The target is a kinase from Acidobacteriota, or possibly one domain of it. The site is a mostly helical surface that mixes aromatic and aliphatic side chains with several positively charged ones.

Target sequence: MSVVKNRRQQIILAVGLPGSGKSTYFARRRIQPLSSDSLRQWLLDDAHNQDHQKEIFKALRYLLRMRLSLGRKNHYIDATNLTPKERRSYIRLAAKLNCDVQAIYFDVPPEICQKRNLGRKRQVPQYAMQKMREKLVPPSQAEGFIRIRVIK

The starting design is a 68-residue minibinder: MRPSRGSFAWLLATDDPDARAAARILRRMLRRRRRFSGRERRRLARLIREVAAHLGHSVEEFEAALRS

Predicted complex (target, then binder):
């Protein structure tokens, strides 16, 4: 049962550092998000290949538009989404398509995220984790989200 | 110049650069599907069906164009 008496379709952005629990959240709910990492892995066999990053995000936006046109209600996006600038493309798309945008903010202390990352078989490099930590801006309603859910 | 209906070039003859990018990614994933887990193959099959429906193609026509 959806939370809101809103018949508008929902785009839900996951915001959080590596190690903040995004994957676990989706797995427990049997949610298959549109994921830039999955597309990059499938296309490049290398999540760090920057030569095709623009193409990956174009494909992700197209797949989102396609799912919206097929009438699906909820659309979860698992991409970087760390800054207002990165989130703005989805917010603009939602406005154009008369959809709502929500955020799920995985508000886990960066130290805990890094500890979890170090225990993984494939780790985000420490310098990349630090850059993401520095970039991360918590989502705010001023950006255009109708709801921000915080998970700690 | 008019690409043959059912070819990959025909799929790329759209004005939507995001659709072109998606087609290229799906073609590459389809070529690599034997490397995927069963879960990944099912997700790929679902994406192909959804994109075919969105573009107004049968799944068979769309897959043939991706492979061409």
């Amino acid at each position: 049962m959806s939370v809101v008496k809103n018949r508008r379709q929902q785009i839900i952005l996951a915001v959080g550092l590596p190690g903040s629990g995004k994957s676990t959240y989706f797995a427990r709910r049997r949610i298959q998000p549109l994921s830039s990492d999955s597309l990059r892995q499938w296309l490049l066999d290398d999540a760090h290949n920057q030569d095709h990053q623009k193409e990956i995000f174009k494909a992700l936006r197209y797949l989102l538009r396609m799912r919206l046109s097929l009438g699906r209600k909820n659309h979860y996006i698992d991409a970087t989404n760390l800054t207002p600038k990165e989130r703005r493309s989805y917010i603009r798309l939602a406005a154009k398509l008369n959809c709502d945008v929500q955020a799920i903010y995985f508000d886990v202390p960066p130290e805990i995220c890094q500890k979890r990352n170090l225990g993984r078989k494939r780790q985000v490099p420490q310098y990349a984790m630090q850059k993401m930590r520095e970039k991360l801006v918590p989502p705010s309603q001023a950006e255009g989200f109708i709801r921000i859910r915080v998970i700690k | 110049m008019r690409p043959s209906r059912g070819s990959f070039a025909w799929l790329l003859a759209t004005d939507d650069p995001d659709a072109r990018a998606a087609a290229r990614i799906l073609r590459r994933m389809l070529r690599r599907r034997r490397r995927f887990s069963g879960r990944e193959r099912r997700r790929l099959a679902r994406l192909i069906r959804e994109v075919a429906a969105h573009l107004g193609h049968s799944v068979e026509e769309f897959e043939a164009a991706l492979r061409s």

All structures and outcomes here come from computation, not experiment. Each trial alters the parent sequence, meaning the best design so far, and is compared with it. Target residues are always called so; all others are the binder's.

R46, in binder helix 3, sits close to target R67. What would you predict R46->Q does to target engagement? Probably stronger engagement, and the variant becomes the parent sequence. Q46 makes no lasting contact, so the gain likely comes from removing repulsion between two positive charges.

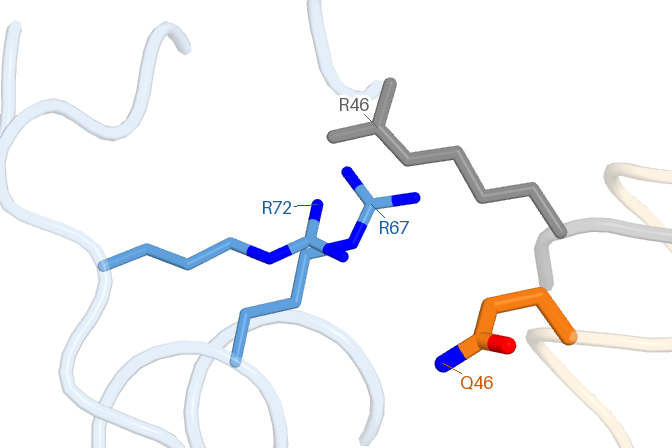
R46->Q, with the old side chain gray, the new one orange, and target R67 and R72 blue. In every panel, a dashed line is a polar contact in that particular model; the text counts only contacts that most of the models share.

A22, in helix 2, rests against target A59 and Y62. Is A22->Y affinity-enhancing, affinity-reducing or neutral? Strongly affinity-reducing, by prediction. No reliable bound arrangement emerges, which suggests that a space suited to a methyl group cannot hold an aromatic ring.

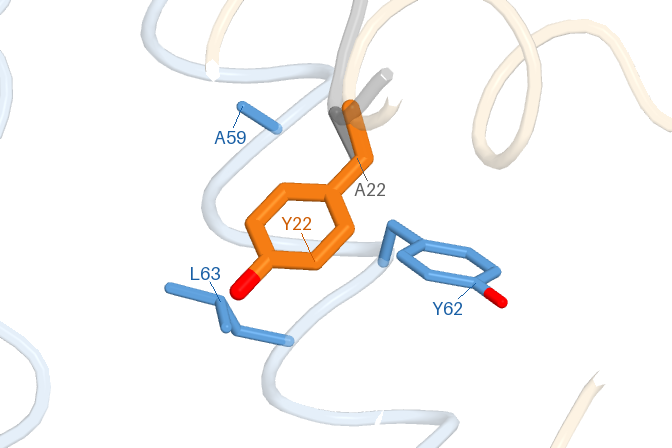
A22->Y with target A59, Y62 and L63.

Neighbouring A21 touches target E55, K58 and A59. Will A21->K let the binder engage more strongly? No, it is predicted to engage far less strongly. Its placement becomes uncertain, perhaps because lysine adds both bulk and a positive charge beside target K58.

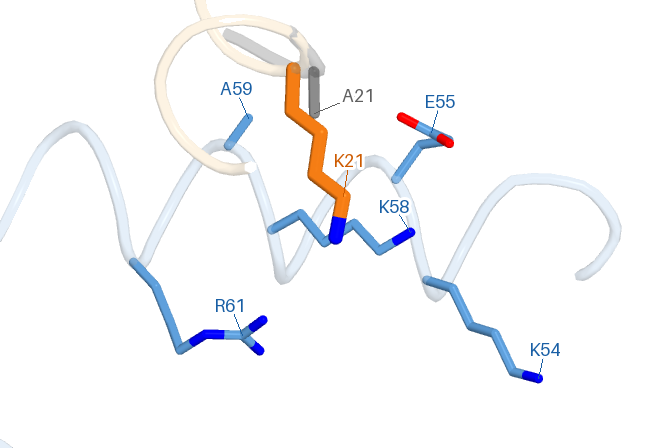
A21->K, overlaid on the parent's pose, with target E55, K58 and A59.

E40, in helix 3, has no stable target contact. If E40->D were made, would binding suffer? No, predicted binding would actually improve greatly, and the substitution is kept. D40 lies against target W42 and hydrogen-bonds to it, while M29 gains target L39 and E50 leaves target L70. The shorter side chain probably positions the same carboxylate better for the tryptophan.

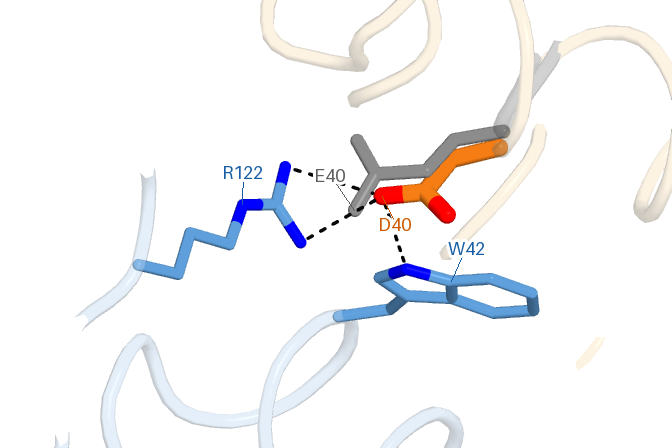
E40->D, with the old binder overlaid on the new pose, and target W42 and R122.

In helix 2, A19 touches target Y62 and M29 touches target L39 and W42; R43 in helix 3 also meets that tryptophan. What is the binding outcome of A19->K, M29->I and R43->H? A large predicted reduction, with no dependable pose. Histidine may lack the reach of R43, but this trial cannot separate the three substitutions.

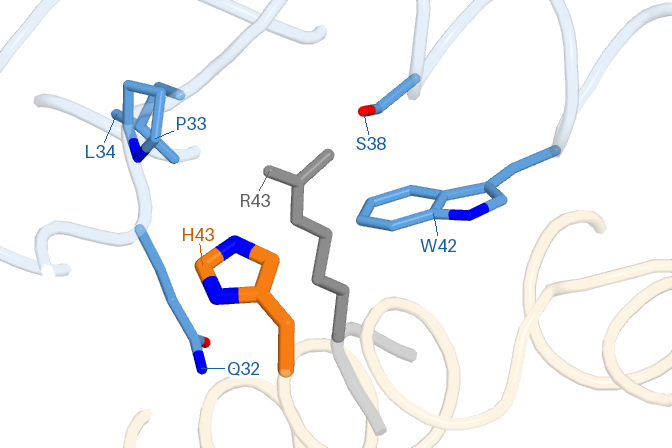
R43->H with target Q32, S38 and W42.

In helix 2, R24 forms a salt bridge with target E55 and R32 hydrogen-bonds to the backbone of target L43. Q46 grazes target Q32. What should R24->N, R32->H and Q46->N do to engagement? Much weaker engagement is predicted. Neither asparagine holds a contact, and H32 rests on target L44. M29 also loses target L39, and H54 its hydrogen bond to target Y62. The shorter side chains plausibly fall short of their former partners.

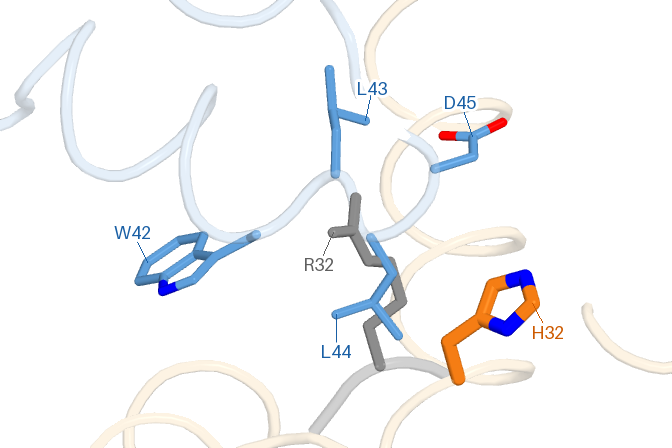
R32->H with target W42, L43, L44 and D45.

Along helix 3, D40 hydrogen-bonds to target W42, E50 pairs with target R67, and H54 hydrogen-bonds to target Y62 and S69; the latter two binder residues also touch target M66. How would you classify the variant with D40->N, E50->Q and H54->D? Sharply affinity-reducing in the model, which cannot place it reliably. Neutralizing E50 and removing the H54 ring could both contribute, though no substitution is isolated.

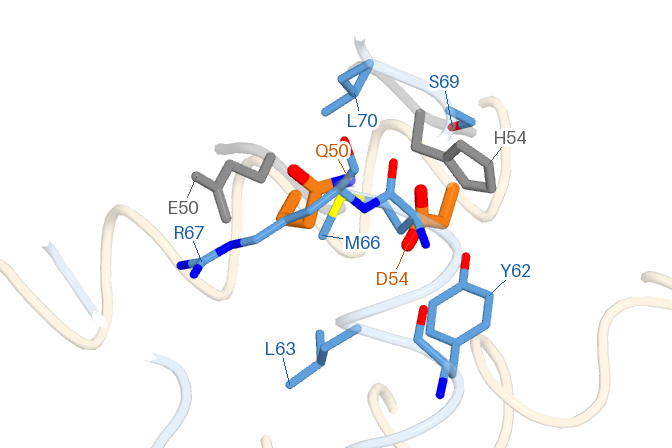
H54->D and E50->Q, overlaid on the parent's pose, with target Y62, M66, R67 and S69.

A23 in helix 2 and L44 in helix 3 lack stable contacts, while M29 meets target L39 and W42. Will A23->I, M29->I and L44->F let the binder engage more strongly? Yes, more strongly by prediction, and all three enter the parent sequence. I29 touches target W42 and L43, F44 joins it on the tryptophan, and I23 stays out of contact. E50 now lies against target R67 and L70, although A21 and I25 leave target A59 and R24 loses its salt bridge. Fuller hydrophobic cover of the tryptophan may outweigh those losses.

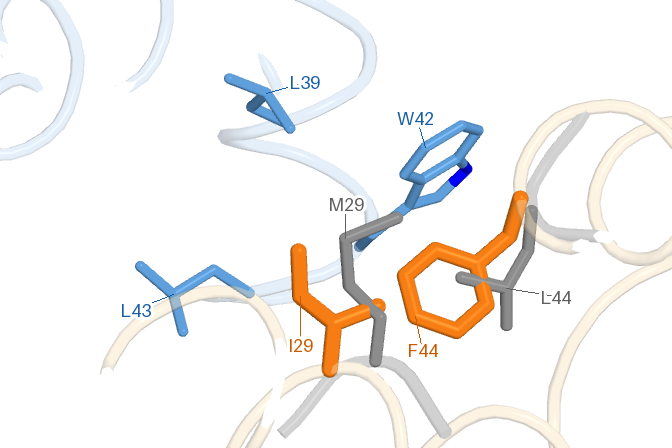
M29->I and L44->F with target L39, W42 and L43.

F36, in the loop between helices 2 and 3, leans on target W42. If F36->Y were made, would binding suffer? Yes, predicted binding would suffer. Y36 keeps the contact and adds a hydrogen bond to that residue's backbone; H54 gains target Y62 and E50 loses target L70. These contacts do not clearly explain the decline, though taking a hydroxyl out of water can cost more than its new bond repays.

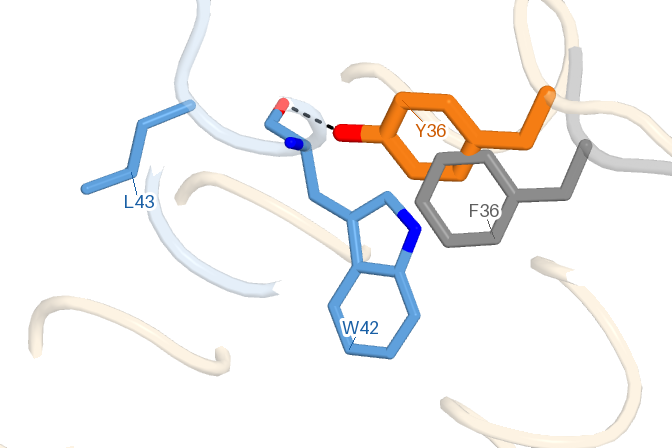
F36->Y with target W42 and L43.

D40 and F44 both contact target W42, and Q46 brushes target Q32. What comes of D40->E, F44->L and Q46->R? A large reduction in predicted binding, with no settled pose. These reversions probably loosen the hold on the tryptophan while restoring repulsion near target R67.

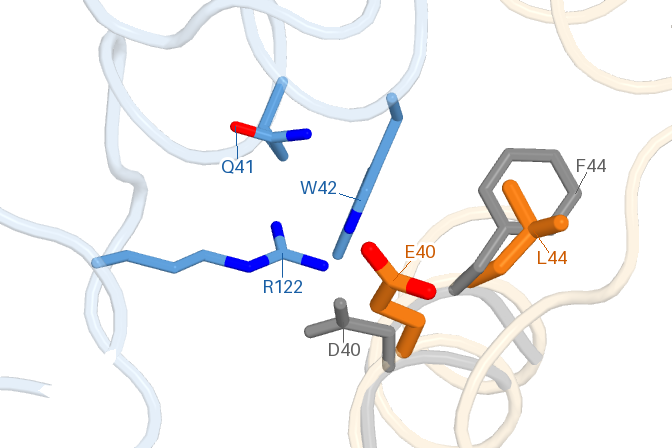
D40->E and F44->L, overlaid on the parent's pose, with target Q41, W42 and R122.

R32 now hydrogen-bonds to the backbone of target W42 and L43 and forms a salt bridge with target D45. What consequence would you predict for R32->Y? Probably far weaker engagement, as the model finds no convincing placement. A rigid, neutral ring seems a poor replacement for arginine's flexible chain, charge and several hydrogen-bond donors.

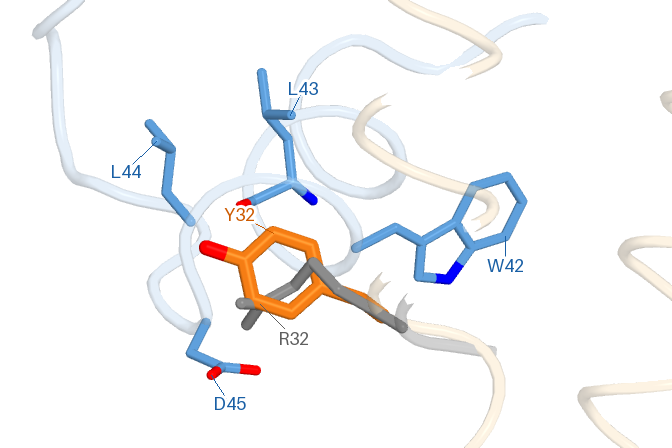
R32->Y, overlaid on the parent's pose, with target W42, L43 and D45.

D18 in helix 2 touches target K58 and pairs with target R61, R32 has the contacts just described, and L47 in helix 3 meets target L63. Are D18->E, R32->Y and L47->F together enhancing, reducing or neutral? They greatly reduce predicted affinity, leaving the pose unresolved. R32->Y was damaging alone, so little can be inferred about the other two.

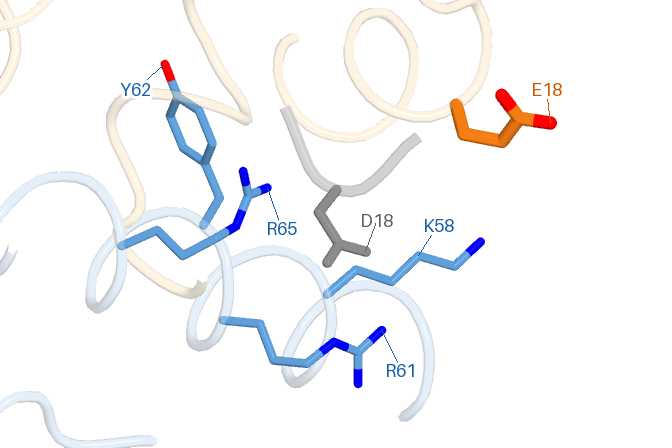
D18->E, overlaid on the parent's pose, with target K58, R61, Y62 and R65.

R28 in helix 2 touches target L43, F44 touches target W42, and E50 meets target L70 while pairing with target R67. Will R28->Y, F44->I and E50->V strengthen engagement? No, it is expected to be much weaker, and no trustworthy pose appears. The lost salt bridge and the lost ring at position 44 are plausible causes, neither tested alone.

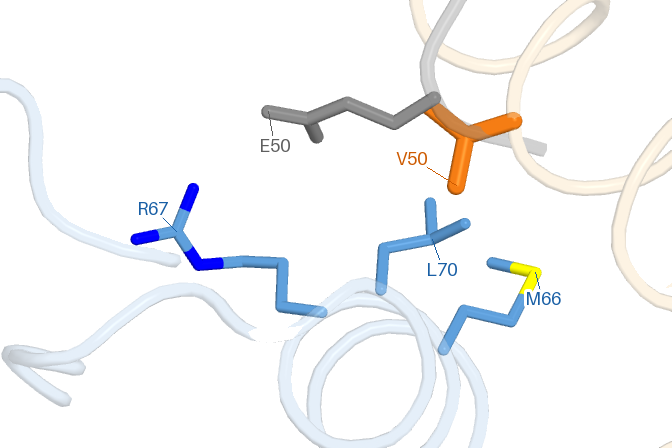
E50->V with target M66, R67 and L70.

A21 contacts target K58, I29 contacts target W42 and L43, and L47 contacts target L63. Would binding suffer with A21->D, I29->Y and L47->G? Yes, severely, according to the model, which yields no firm placement. Tyrosine may crowd its neighbours, while glycine removes a hydrophobic contact and tends to destabilize helices.

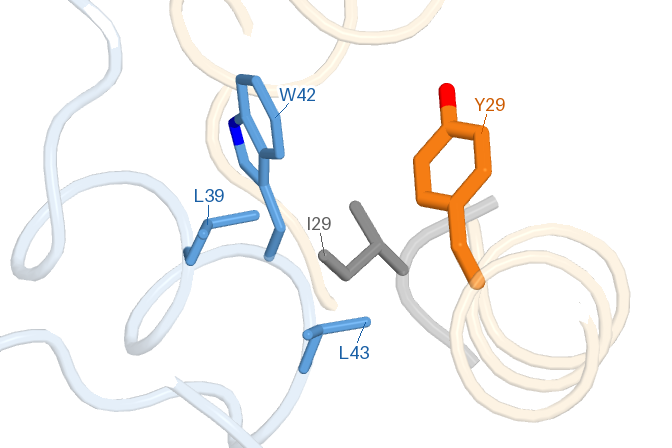
I29->Y with target L39, W42 and L43.

A19 touches target Y62, R35 at the end of helix 2 has no lasting contact, and F36 touches target W42. What is the binding outcome of A19->K, R35->E and F36->L? A predicted improvement, and all three are carried forward. K19 and L36 retain their predecessors' partners, and E35 reaches target L44. R28 gains a hydrogen bond to target H52, while E50 fits less closely against target R67. The added contacts may explain the gain, but no single substitution can take credit.

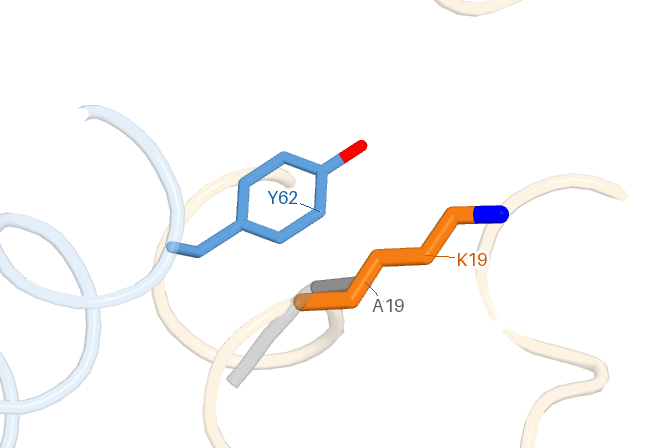
A19->K with target Y62.

E35 touches target L44, while D40 and F44 both meet target W42. How would you expect E35->Q, D40->L and F44->Y to affect engagement? Much weaker engagement is predicted. Q35 loses its contact, L40 touches the tryptophan without a hydrogen bond, and Y44 only skims it. I25, R28 and I29 each lose a contact, and new polar links from R32 and R43 do not compensate. A disturbed fit around the tryptophan is a likely cause.

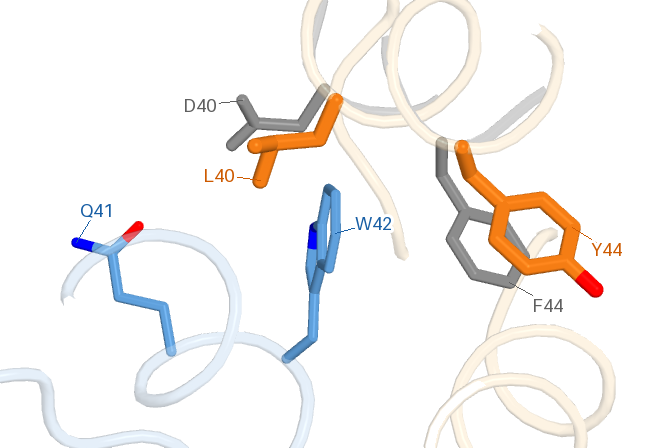
D40->L and F44->Y with target Q41 and W42.

The best design overall carries A19->K, A23->I, M29->I, R35->E, F36->L, E40->D, L44->F and R46->Q. It has a confidently modelled interface and is predicted to bind far better than the start.

Final sequence: MRPSRGSFAWLLATDDPDKRAAIRILRRILRRRRELSGRDRRRFAQLIREVAAHLGHSVEEFEAALRS

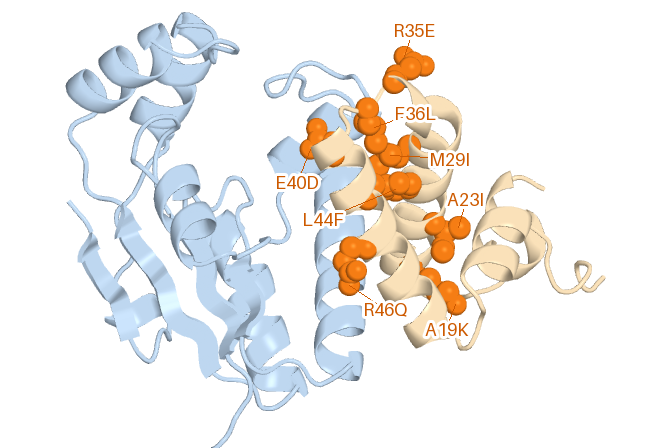
The final complex, with the target pale blue, the binder pale orange, and side chains that differ from the start as orange spheres.

The predictions favor a binder that surrounds target W42 with hydrophobic side chains at positions 29, 36 and 44, a short hydrogen-bonding aspartate at 40, and arginine at 43. Along helix 2, they favor alanines at 21 and 22, with I25, R28 and R32 covering target L43 and L44. Acidic D16, D18 and E50 complement target R65, R61 and R67 respectively, position 46 is better neutral, and L47, V51 and H54 cover target L63 and M66.

They disfavor bulk at 21 or 22, positive charge near target R67, and tyrosine at 32 or 36. Removing the acids at 40 and 50 or shortening R43 also looks risky, although that evidence comes only from combined substitutions.